# Reshaping a nanobody against an ABM domain protein

The target is a bacterial protein containing an ABM (antibiotic biosynthesis monooxygenase) domain. Its binding site combines a helical surface, a pocket lined by strands and helices, and a neighboring loop.

Target sequence: MYIVNVPIQIKEGFKEQFVAGIKENASHAQNDESGCLQFNVIQDSNDSNRIWVYEVYKDEAAFAAHQQSPHYLKFRGMSDEWRADTSAQGAGRGCANIWPPDDDWS

Starting nanobody sequence: QVQLQESGGGLVQPGGSLRLSCAASGFIYNIPVIYWVRQAPEKGLEWVSTIVLDRDEAYYKDSVKGRFTVSRDNAKNTLYLQMNSLKPEDAAQYYCAKDDPDYGDYYSRSFYELYRGQGTQVTVSS

The predicted pose of the binder on its target:
């Protein structure tokens, strides 16, 4: 499995738009992509402008296919200006699953 | 490497129209997505539209939807942004931009980091 577990910081004043957009992206990923096993959108209880995404893909190729999807491309375009600097490079992007075993996921 | 050159900017009155061009060189068939972005003075880079080249699909910022249309001429290797009903808030330097294959994705990069041409200025007189 290929896992994405990253924080995104939303600029003040853009939370409603961002949450609506990322929910639409997540819904299409879960419904329209056979390689997307899970896509959770999680809000930090201590900072309402901090969103975590927890995404589980069959493999890295499935994640690459997600990044070519209409719903991803639409969300990326719309939401770039809504984000504060949330560089996640080197953290939480491209993680491997240790537990539960990969075979328990389907 | 694909190189991008924007043109077609100019001065128009409110309600006027312009067509911007993005001339591409190299293998555009290997670039799945091109963006139109703009920057007004003292403002950040703003997304305007996306064109998905292999599916002939386009997406637009809400404030330009219905007024702006992307198109392309494959024989000329050129993308267009038709801008109608221009407003003073549309005045900006306009760029076409592509993902750089070396820079990664949404989680690691912003539109400031995309490869783009030199831009073309659109001015809307009030």
């Amino acid at each position: 499995m290929y896992i994405v577990n990253v924080p995104i910081q939303i600029k003040e004043g853009f939370k409603e738009q961002f949450v609506a957009g990322i929910k639409e992206n997540a819904s299409h990923a879960q419904n329209d992509e056979s390689g997307c096993l899970q896509f959770n959108v999680i809000q930090d209880s201590n900072d309402s402008n901090r969103i975590w995404v927890y995404e589980v893909y069959k493999d890295e190729a499935a994640f690459a296919a997600h990044q070519q999807s209409p719903h991803y491309l639409k969300f990326r375009g719309m939401s770039d200006e809504w984000r504060a600097d949330t560089s996640a490079q080197g953290a939480g992007r491209g993680c491997a699953n240790i537990w539960p075993p990969d075979d328990d996921w389907s | 490497q694909v190189q991008l050159q924007e043109s077609g900017g100019g001065l128009v009155q409110p309600g006027g129209s312009l067509r911007l061009s993005c001339a591409a060189s190299g293998f555009i068939y290997n670039i799945p997505v091109i963006y139109w972005v703009r920057q007004a003075p003292e403002k950040g880079l703003e997304w305007v539209s996306t064109i998905v080249l292999d599916r002939d699909e386009a997406y637009y910022k809400d404030s330009v939807k219905g007024r702006f249309t992307v198109s392309r001429d494959n024989a000329k290797n050129t993308l267009y942004l038709q801008m109608n009903s221009l407003k003073p808030e549309d005045a900006a330097q306009y760029y076409c931009a592509k993902d750089d294959p070396d820079y990664g994705d949404y989680y690691s990069r912003s539109f400031y980091e995309l490869y783009r041409g030199q831009g073309t200025q659109v001015t809307v007189s009030s």

All structures and shifts in binding described here are predictions, not measurements. Each candidate is made from the running best, initially the starting nanobody. Residues are numbered sequentially along each chain, not by an antibody scheme.

## Tyr103Asp and Arg109Gly

Both changes lie in CDR3, the binder's third recognition loop. Tyr103 has no stable partner, while Arg109 hydrogen-bonds through its backbone to the target's Arg83. The predicted consequence is that binding worsens.

The candidate cannot be placed reliably on the target, so its contacts are unknown. Added negative charge or a more flexible loop may be responsible.

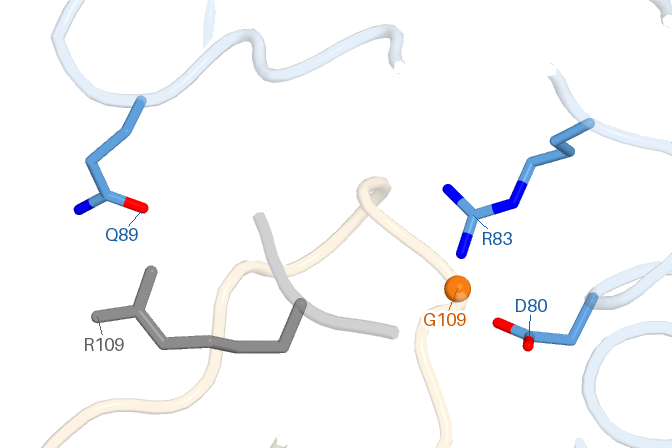
Arg109Gly laid onto the earlier pose, with the old side chain gray, the new residue orange, and the target's Asp80, Arg83 and Gln89 blue. The close-ups each come from a single predicted structure, whose polar contacts are dashed; the text goes by what most predictions agree on, which may be fewer bonds.

## Ser108Tyr and Phe111Leu

In CDR3, Ser108 rests against the target's Gln89, and Phe111 covers the target helix at Arg76, Gly77 and Asp80. Grafting both changes onto the running best loosens its predicted grip.

No dependable pose emerges. Glycine leaves a shallow patch on a helix, which a flat ring may cover better than leucine does, but the two changes are not separated here.

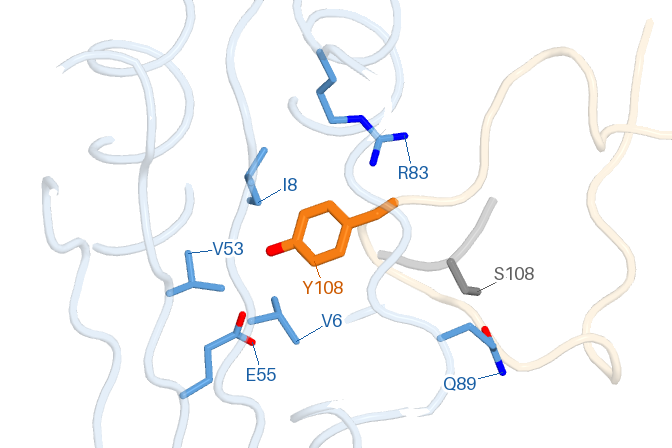
Ser108Tyr laid onto the earlier pose, with the target's Val6, Ile8, Val53, Glu55, Arg83 and Gln89.

## Tyr106Asn, Tyr107Asn and Ser108His

In CDR3, Tyr106 lies against the target's Tyr72, Phe75, Arg76 and Arg83. Binder Tyr107 fills the target pocket of Val4, Val6, Ile8, Val53 and Phe63, hydrogen-bonding to Glu55, and binder Ser108 meets the target's Gln89. The candidate's computed affinity comes out behind the running best.

Its placement is uncertain. Small polar asparagines are plausibly poor substitutes for two rings that bury nonpolar surface.

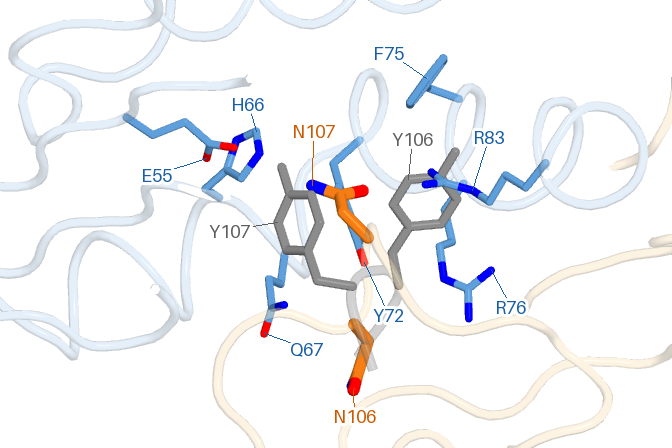
Tyr106Asn and Tyr107Asn, with target residues including Glu55, Tyr72, Phe75 and Arg76.

## Gly104Pro and Glu113Tyr

Neither of the original CDR3 residues has a lasting contact with the target. With these two changes, predicted binding improves, and both are carried forward.

Pro104 makes a backbone hydrogen bond to the target's Gln67, while Tyr113 only grazes the target's Thr86. Proline may stiffen the loop and lower the cost of ordering it, although removing the glutamate's charge could also contribute.

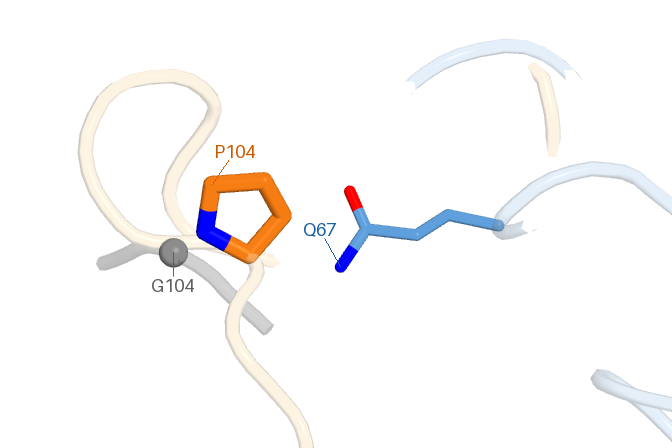
Gly104Pro beside the target's Gln67.

## Ser108Tyr and Arg109Gly

In the new running best, Ser108 only brushes the target loop between Arg83 and Gly90, and Arg109 keeps its backbone bond to the target's Arg83. Grafting on this pair improves the modelled grip, and the candidate becomes the running best.

The pose shifts and binder Tyr108 takes over the pocket. It contacts the target's Phe39, Val53, Glu55, Phe63, Tyr72 and Phe75 and hydrogen-bonds to Asn25 and His66, a mixed lining suited to a ring with a hydroxyl. The backbone of Gly109 bonds to the target's Tyr72.

Each change appeared earlier in a losing candidate. Glycine may let the tyrosine reach the pocket, but the other changes differ too, so this remains an inference.

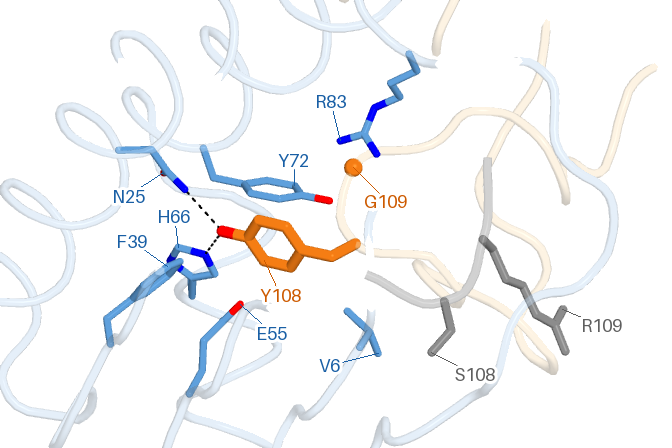
Ser108Tyr and Arg109Gly, with the old binder laid onto the new pose, among target residues including Asn25, Phe39, His66 and Tyr72.

## Tyr106Ser and Phe111Leu

Binder Tyr106 now leans on the target's Ala91, while Phe111 still covers the target's Arg76, Gly77 and Asp80. Set against the running best, the candidate's predicted affinity falls far behind.

There is no trustworthy pose to inspect. Losing both rings may weaken CDR3's hold on the loop and the helix at once.

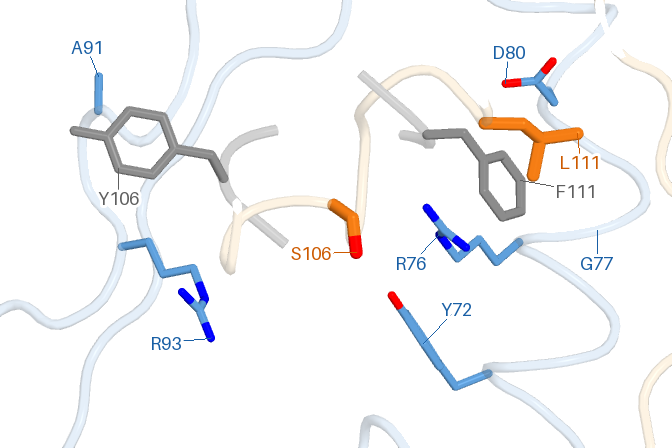
Tyr106Ser and Phe111Leu, with target residues including Arg76, Gly77, Asp80 and Ala91.

## Tyr103Asp, Phe111Leu and Tyr112Glu

Of these CDR3 aromatics, Tyr103 has no regular partner, Phe111 sits over the target's Gly77, and Tyr112 skims the target's Ser87. When all three change, binding is predicted to worsen sharply.

The bound arrangement is unresolved. Two new carboxylates may be unwelcome at a site bearing the target's Asp80, Glu81 and Asp85, and lost ring packing could add to the cost.

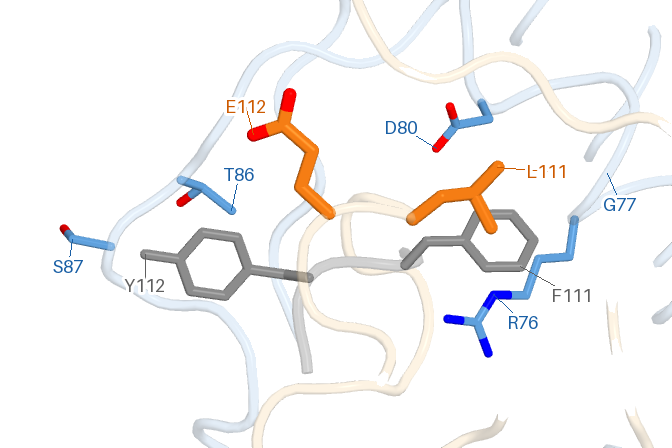
Phe111Leu and Tyr112Glu, with the target's Arg76, Gly77, Asp80, Thr86 and Ser87.

## Glu57Trp and Phe111Gln

Glu57 in CDR2 lightly touches the target's Pro70, and binder Phe111 lies farther along the same helix. Grafting these changes onto the running best greatly loosens its computed grip.

No clear pose is found. Flexible, polar glutamine is probably a poor replacement for the ring, though the bulky tryptophan may also interfere.

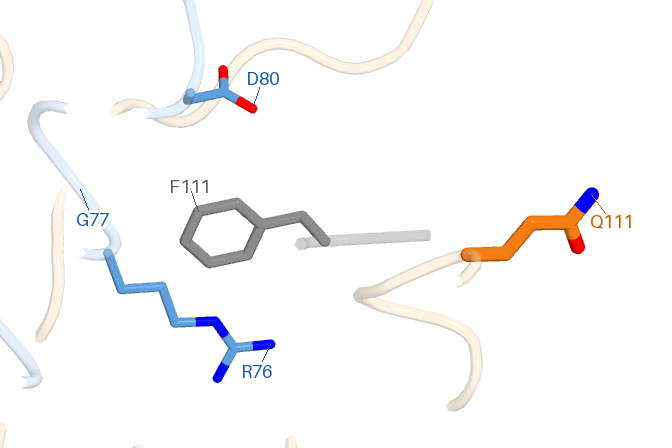
Phe111Gln laid onto the earlier pose, with the target's Arg76, Gly77 and Asp80.

## Tyr35Asp and Asp102Gln

Tyr35 in CDR1 both presses against the target's Arg76 and hydrogen-bonds to it. Asp102 in CDR3 just reaches the target's Arg93. The candidate's expected affinity comes out far behind.

Its contacts cannot be assigned. Aspartate can pair with arginine in principle, but it may be too short here, and it offers no ring to pack against.

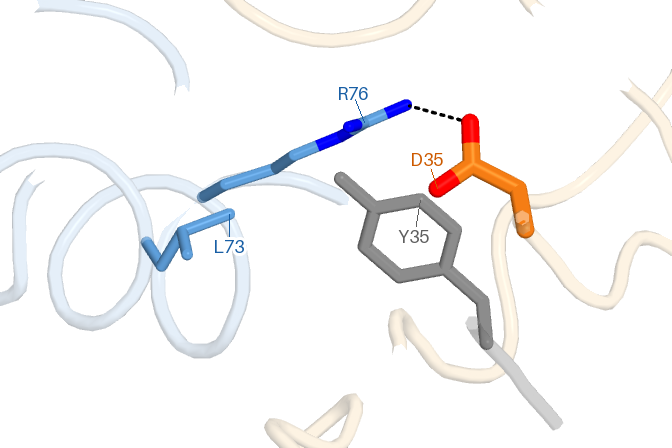
Tyr35Asp beside the target's Leu73 and Arg76.

## Arg55Ala and Tyr108Gly

Arg55 in CDR2 hydrogen-bonds to the backbone of the target's Gln68, and binder Tyr108 fills the pocket. With both side chains cut back, predicted binding roughly holds, and the running best is retained.

Ala55 has no steady partner, while Gly108 keeps only the backbone bond to the target's Arg83. The contacts do not explain why so much can be lost at so little cost. A well-connected side chain is not necessarily an indispensable one.

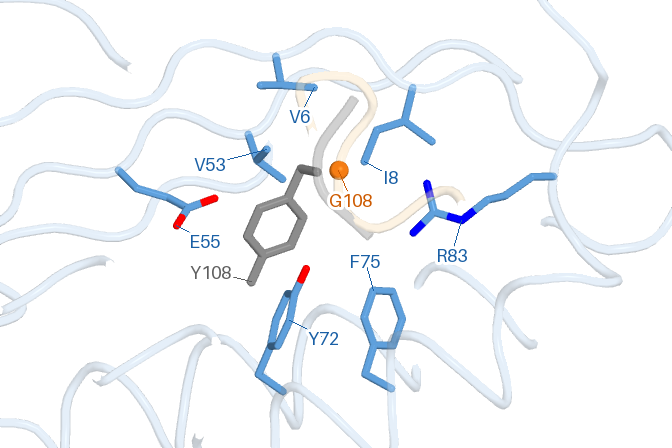
Tyr108Gly, with target residues including Val53, Glu55, Tyr72, Phe75 and Arg83.

## Asp54Ser, Pro104Glu and Tyr108Gly

Asp54 in CDR2 has no persistent contact, Pro104 now rests on the target's Arg93, and binder Tyr108 occupies the pocket. Grafting on these three changes loosens the predicted grip severely.

Ser54 hydrogen-bonds to the target's Gln68, Glu104 forms a salt bridge with the target's Arg93, and the Gly108 backbone bonds to the target's Tyr72 and Arg76. However, the pose shifts, and framework residues Trp47 and Lys61 lose the target's Asp80 and Glu81, respectively. Since the previous candidate tolerates Tyr108Gly, one possibility is that also losing proline leaves CDR3 too mobile.

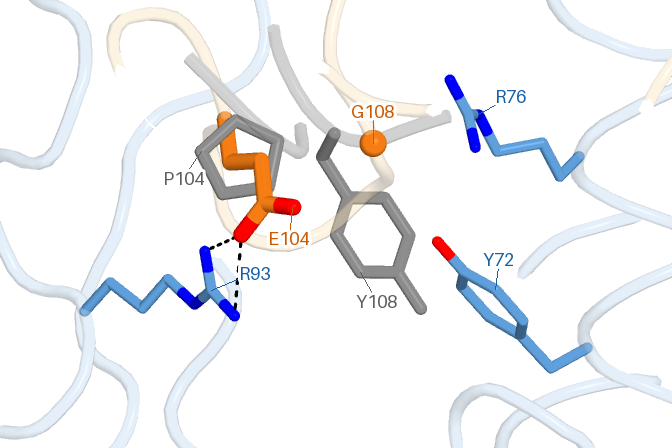
Pro104Glu and Tyr108Gly, with the old binder laid onto the new pose, beside the target's Tyr72, Arg76 and Arg93.

## Val33Phe, Asp54Tyr and Tyr59Leu

Val33 in CDR1 contacts the target's Leu73. In CDR2, Asp54 is unengaged and Tyr59 lies along the target's Lys74. The candidate's modelled affinity comes out behind the running best.

Phe33 reaches the target's Gln68 and Leu73, Leu59 moves onto that same leucine, and Tyr54 finds no stable partner. The binder shifts, again separating its Trp47 from the target's Asp80. Crowding around the target's Leu73 is a possible cause.

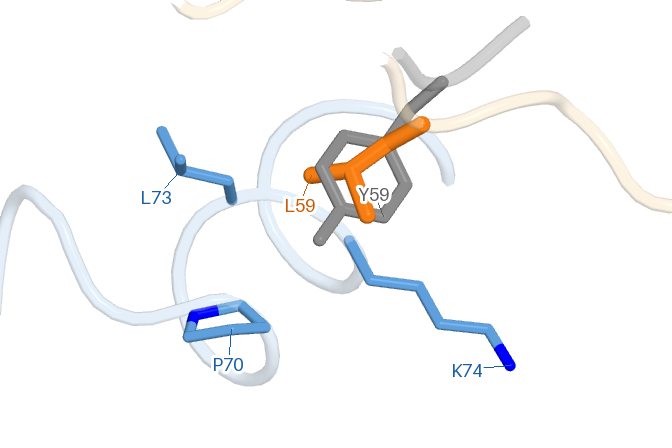
Tyr59Leu beside the target's Pro70, Leu73 and Lys74.

## Val52Gly, Tyr59Trp and Tyr107Asp

In CDR2, Val52 and Tyr59 touch the target's Leu73 and Lys74, respectively. Binder Tyr107, now outside the pocket, lies against the target's Ala88 and Gln89. With these changes, computed binding improves, and all three enter the running best.

Trp59 spans the target's Pro70, Leu73 and Lys74, perhaps using room left by Gly52, which scarcely touches the helix. Asp107 hydrogen-bonds to the backbone of the target's Gln89 and Gly90, a natural role for a short carboxylate facing loop amides. Either gain could matter, and neither is tested alone.

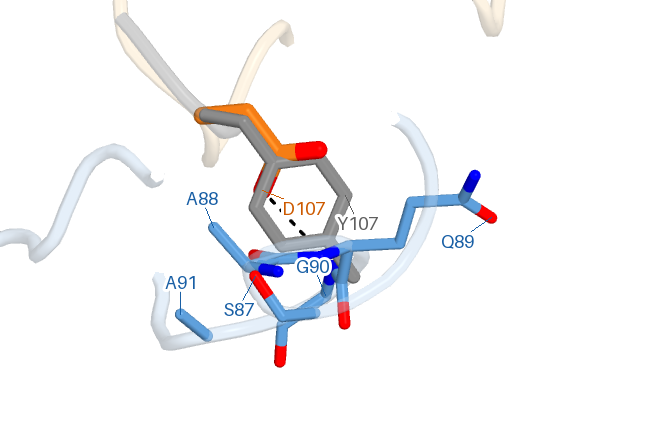
Tyr107Asp beside the target's Ser87, Ala88, Gln89, Gly90 and Ala91.

## Trp59Tyr and Phe111Leu

Binder Trp59 covers the target's Pro70, Leu73 and Lys74, while Phe111 covers the target's Arg76, Gly77 and Asp80. Grafting on these smaller residues loosens the predicted grip.

Tyr59 keeps the same partners, but Leu111 misses the target's Gly77, and binder Trp47 loses the target's Asp80. This fits the idea that the glycine patch favors a ring, although the smaller surface at binder position 59 may also count.

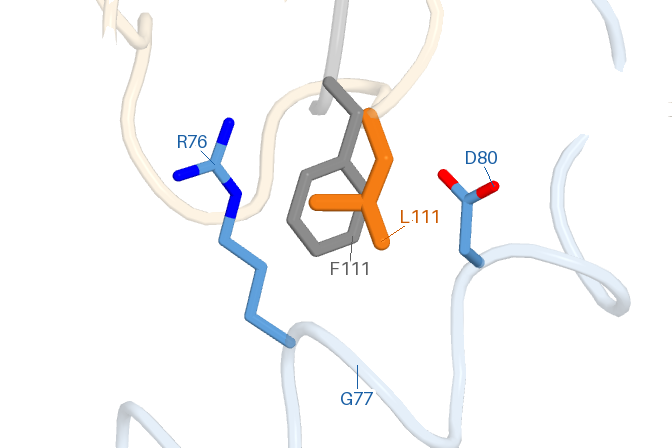
Phe111Leu beside the target's Arg76, Gly77 and Asp80.

## Arg55Val, Trp59Tyr and Asp107Tyr

Binder Arg55 now lacks a stable partner, Trp59 lies on the helix, and Asp107 bonds to the target backbone at Gln89 and Gly90. Set against the running best, predicted affinity comes out far behind.

Val55 stays unengaged and Tyr59 loses the target's Pro70. Tyr107 exchanges the aspartate's loop bonds for contact with the target's Ser87. The two reversions are the likeliest cause, though valine could alter the shape of CDR2.

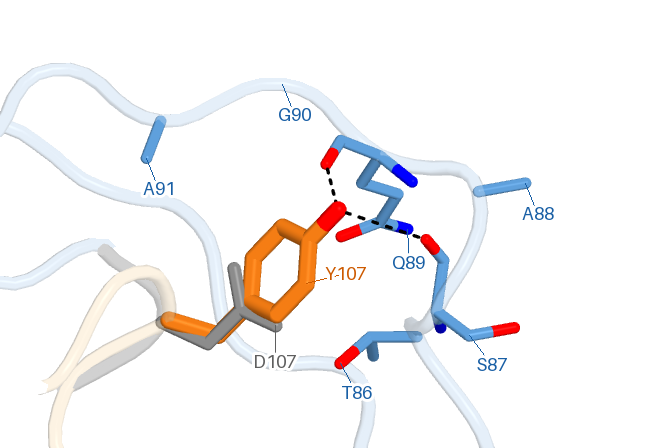
Asp107Tyr beside the target residues from Thr86 to Ala91.

## Val33Gly, Arg55Val and Asp107Tyr

Binder Val33 rests on the target's Leu73, while binder Arg55 is free and Asp107 holds the target loop. The predicted consequence of changing them is that binding worsens greatly.

Gly33 hardly reaches the target's Leu73. In a shifted pose, Tyr107 turns toward the target's Glu55, Phe63 and Tyr72, while binder Tyr35 and Tyr108 lose their hydrogen bonds to the target's Arg76 and Asn25. The adjacent tyrosines may compete for the pocket, and reduced helix packing may add to the loss.

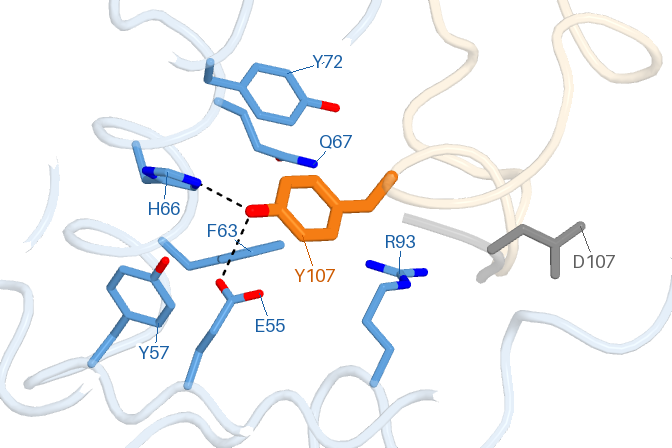
Asp107Tyr, with the old binder laid onto the new pose, among target residues including Glu55, Phe63 and Tyr72.

## The best design and what the target favors

The best design is the candidate that introduces Val52Gly, Tyr59Trp and Tyr107Asp, and it also carries Gly104Pro, Ser108Tyr, Arg109Gly and Glu113Tyr. It is predicted to bind far better than the starting nanobody, with moderate confidence in the modelled interface.

Final sequence: QVQLQESGGGLVQPGGSLRLSCAASGFIYNIPVIYWVRQAPEKGLEWVSTIGLDRDEAWYKDSVKGRFTVSRDNAKNTLYLQMNSLKPEDAAQYYCAKDDPDYPDYDYGSFYYLYRGQGTQVTVSS

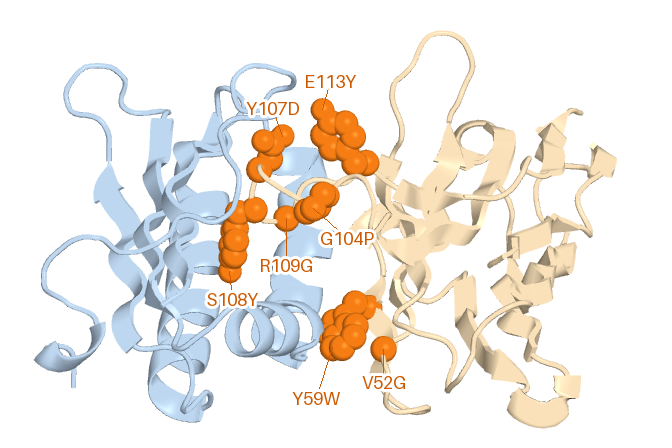
The final complex, with the target pale blue, the binder pale orange and side chains that differ from the start as orange spheres.

Along the target helix, the predictions favor broad aromatic side chains: Trp59 over the target's Pro70, Leu73 and Lys74, and Phe111 and Trp47 over the target's Gly77 and Asp80. Compact Val33 adds packing on the target's Leu73. The helix's charges find partners too, with binder Tyr35 and Asp99 at the target's Arg76, and binder Lys61 at the target's Glu81.

In CDR3, the favored combination is proline at 104, a short hydrogen-bond acceptor at 107 for the target loop's backbone, tyrosine at 108 for the pocket, and glycine at 109. These arrive in groups, so their individual worth is uncertain, and one candidate gives up the pocket tyrosine with little predicted effect.

The predictions disfavor the combinations that replace binder Phe111 or Tyr35, exchange CDR3 rings at 103 and 112 for acids, or restore tyrosine at 107 beside Tyr108. They also caution against gaining local contacts at the price of pulling the framework away from the target's Asp80 and Glu81.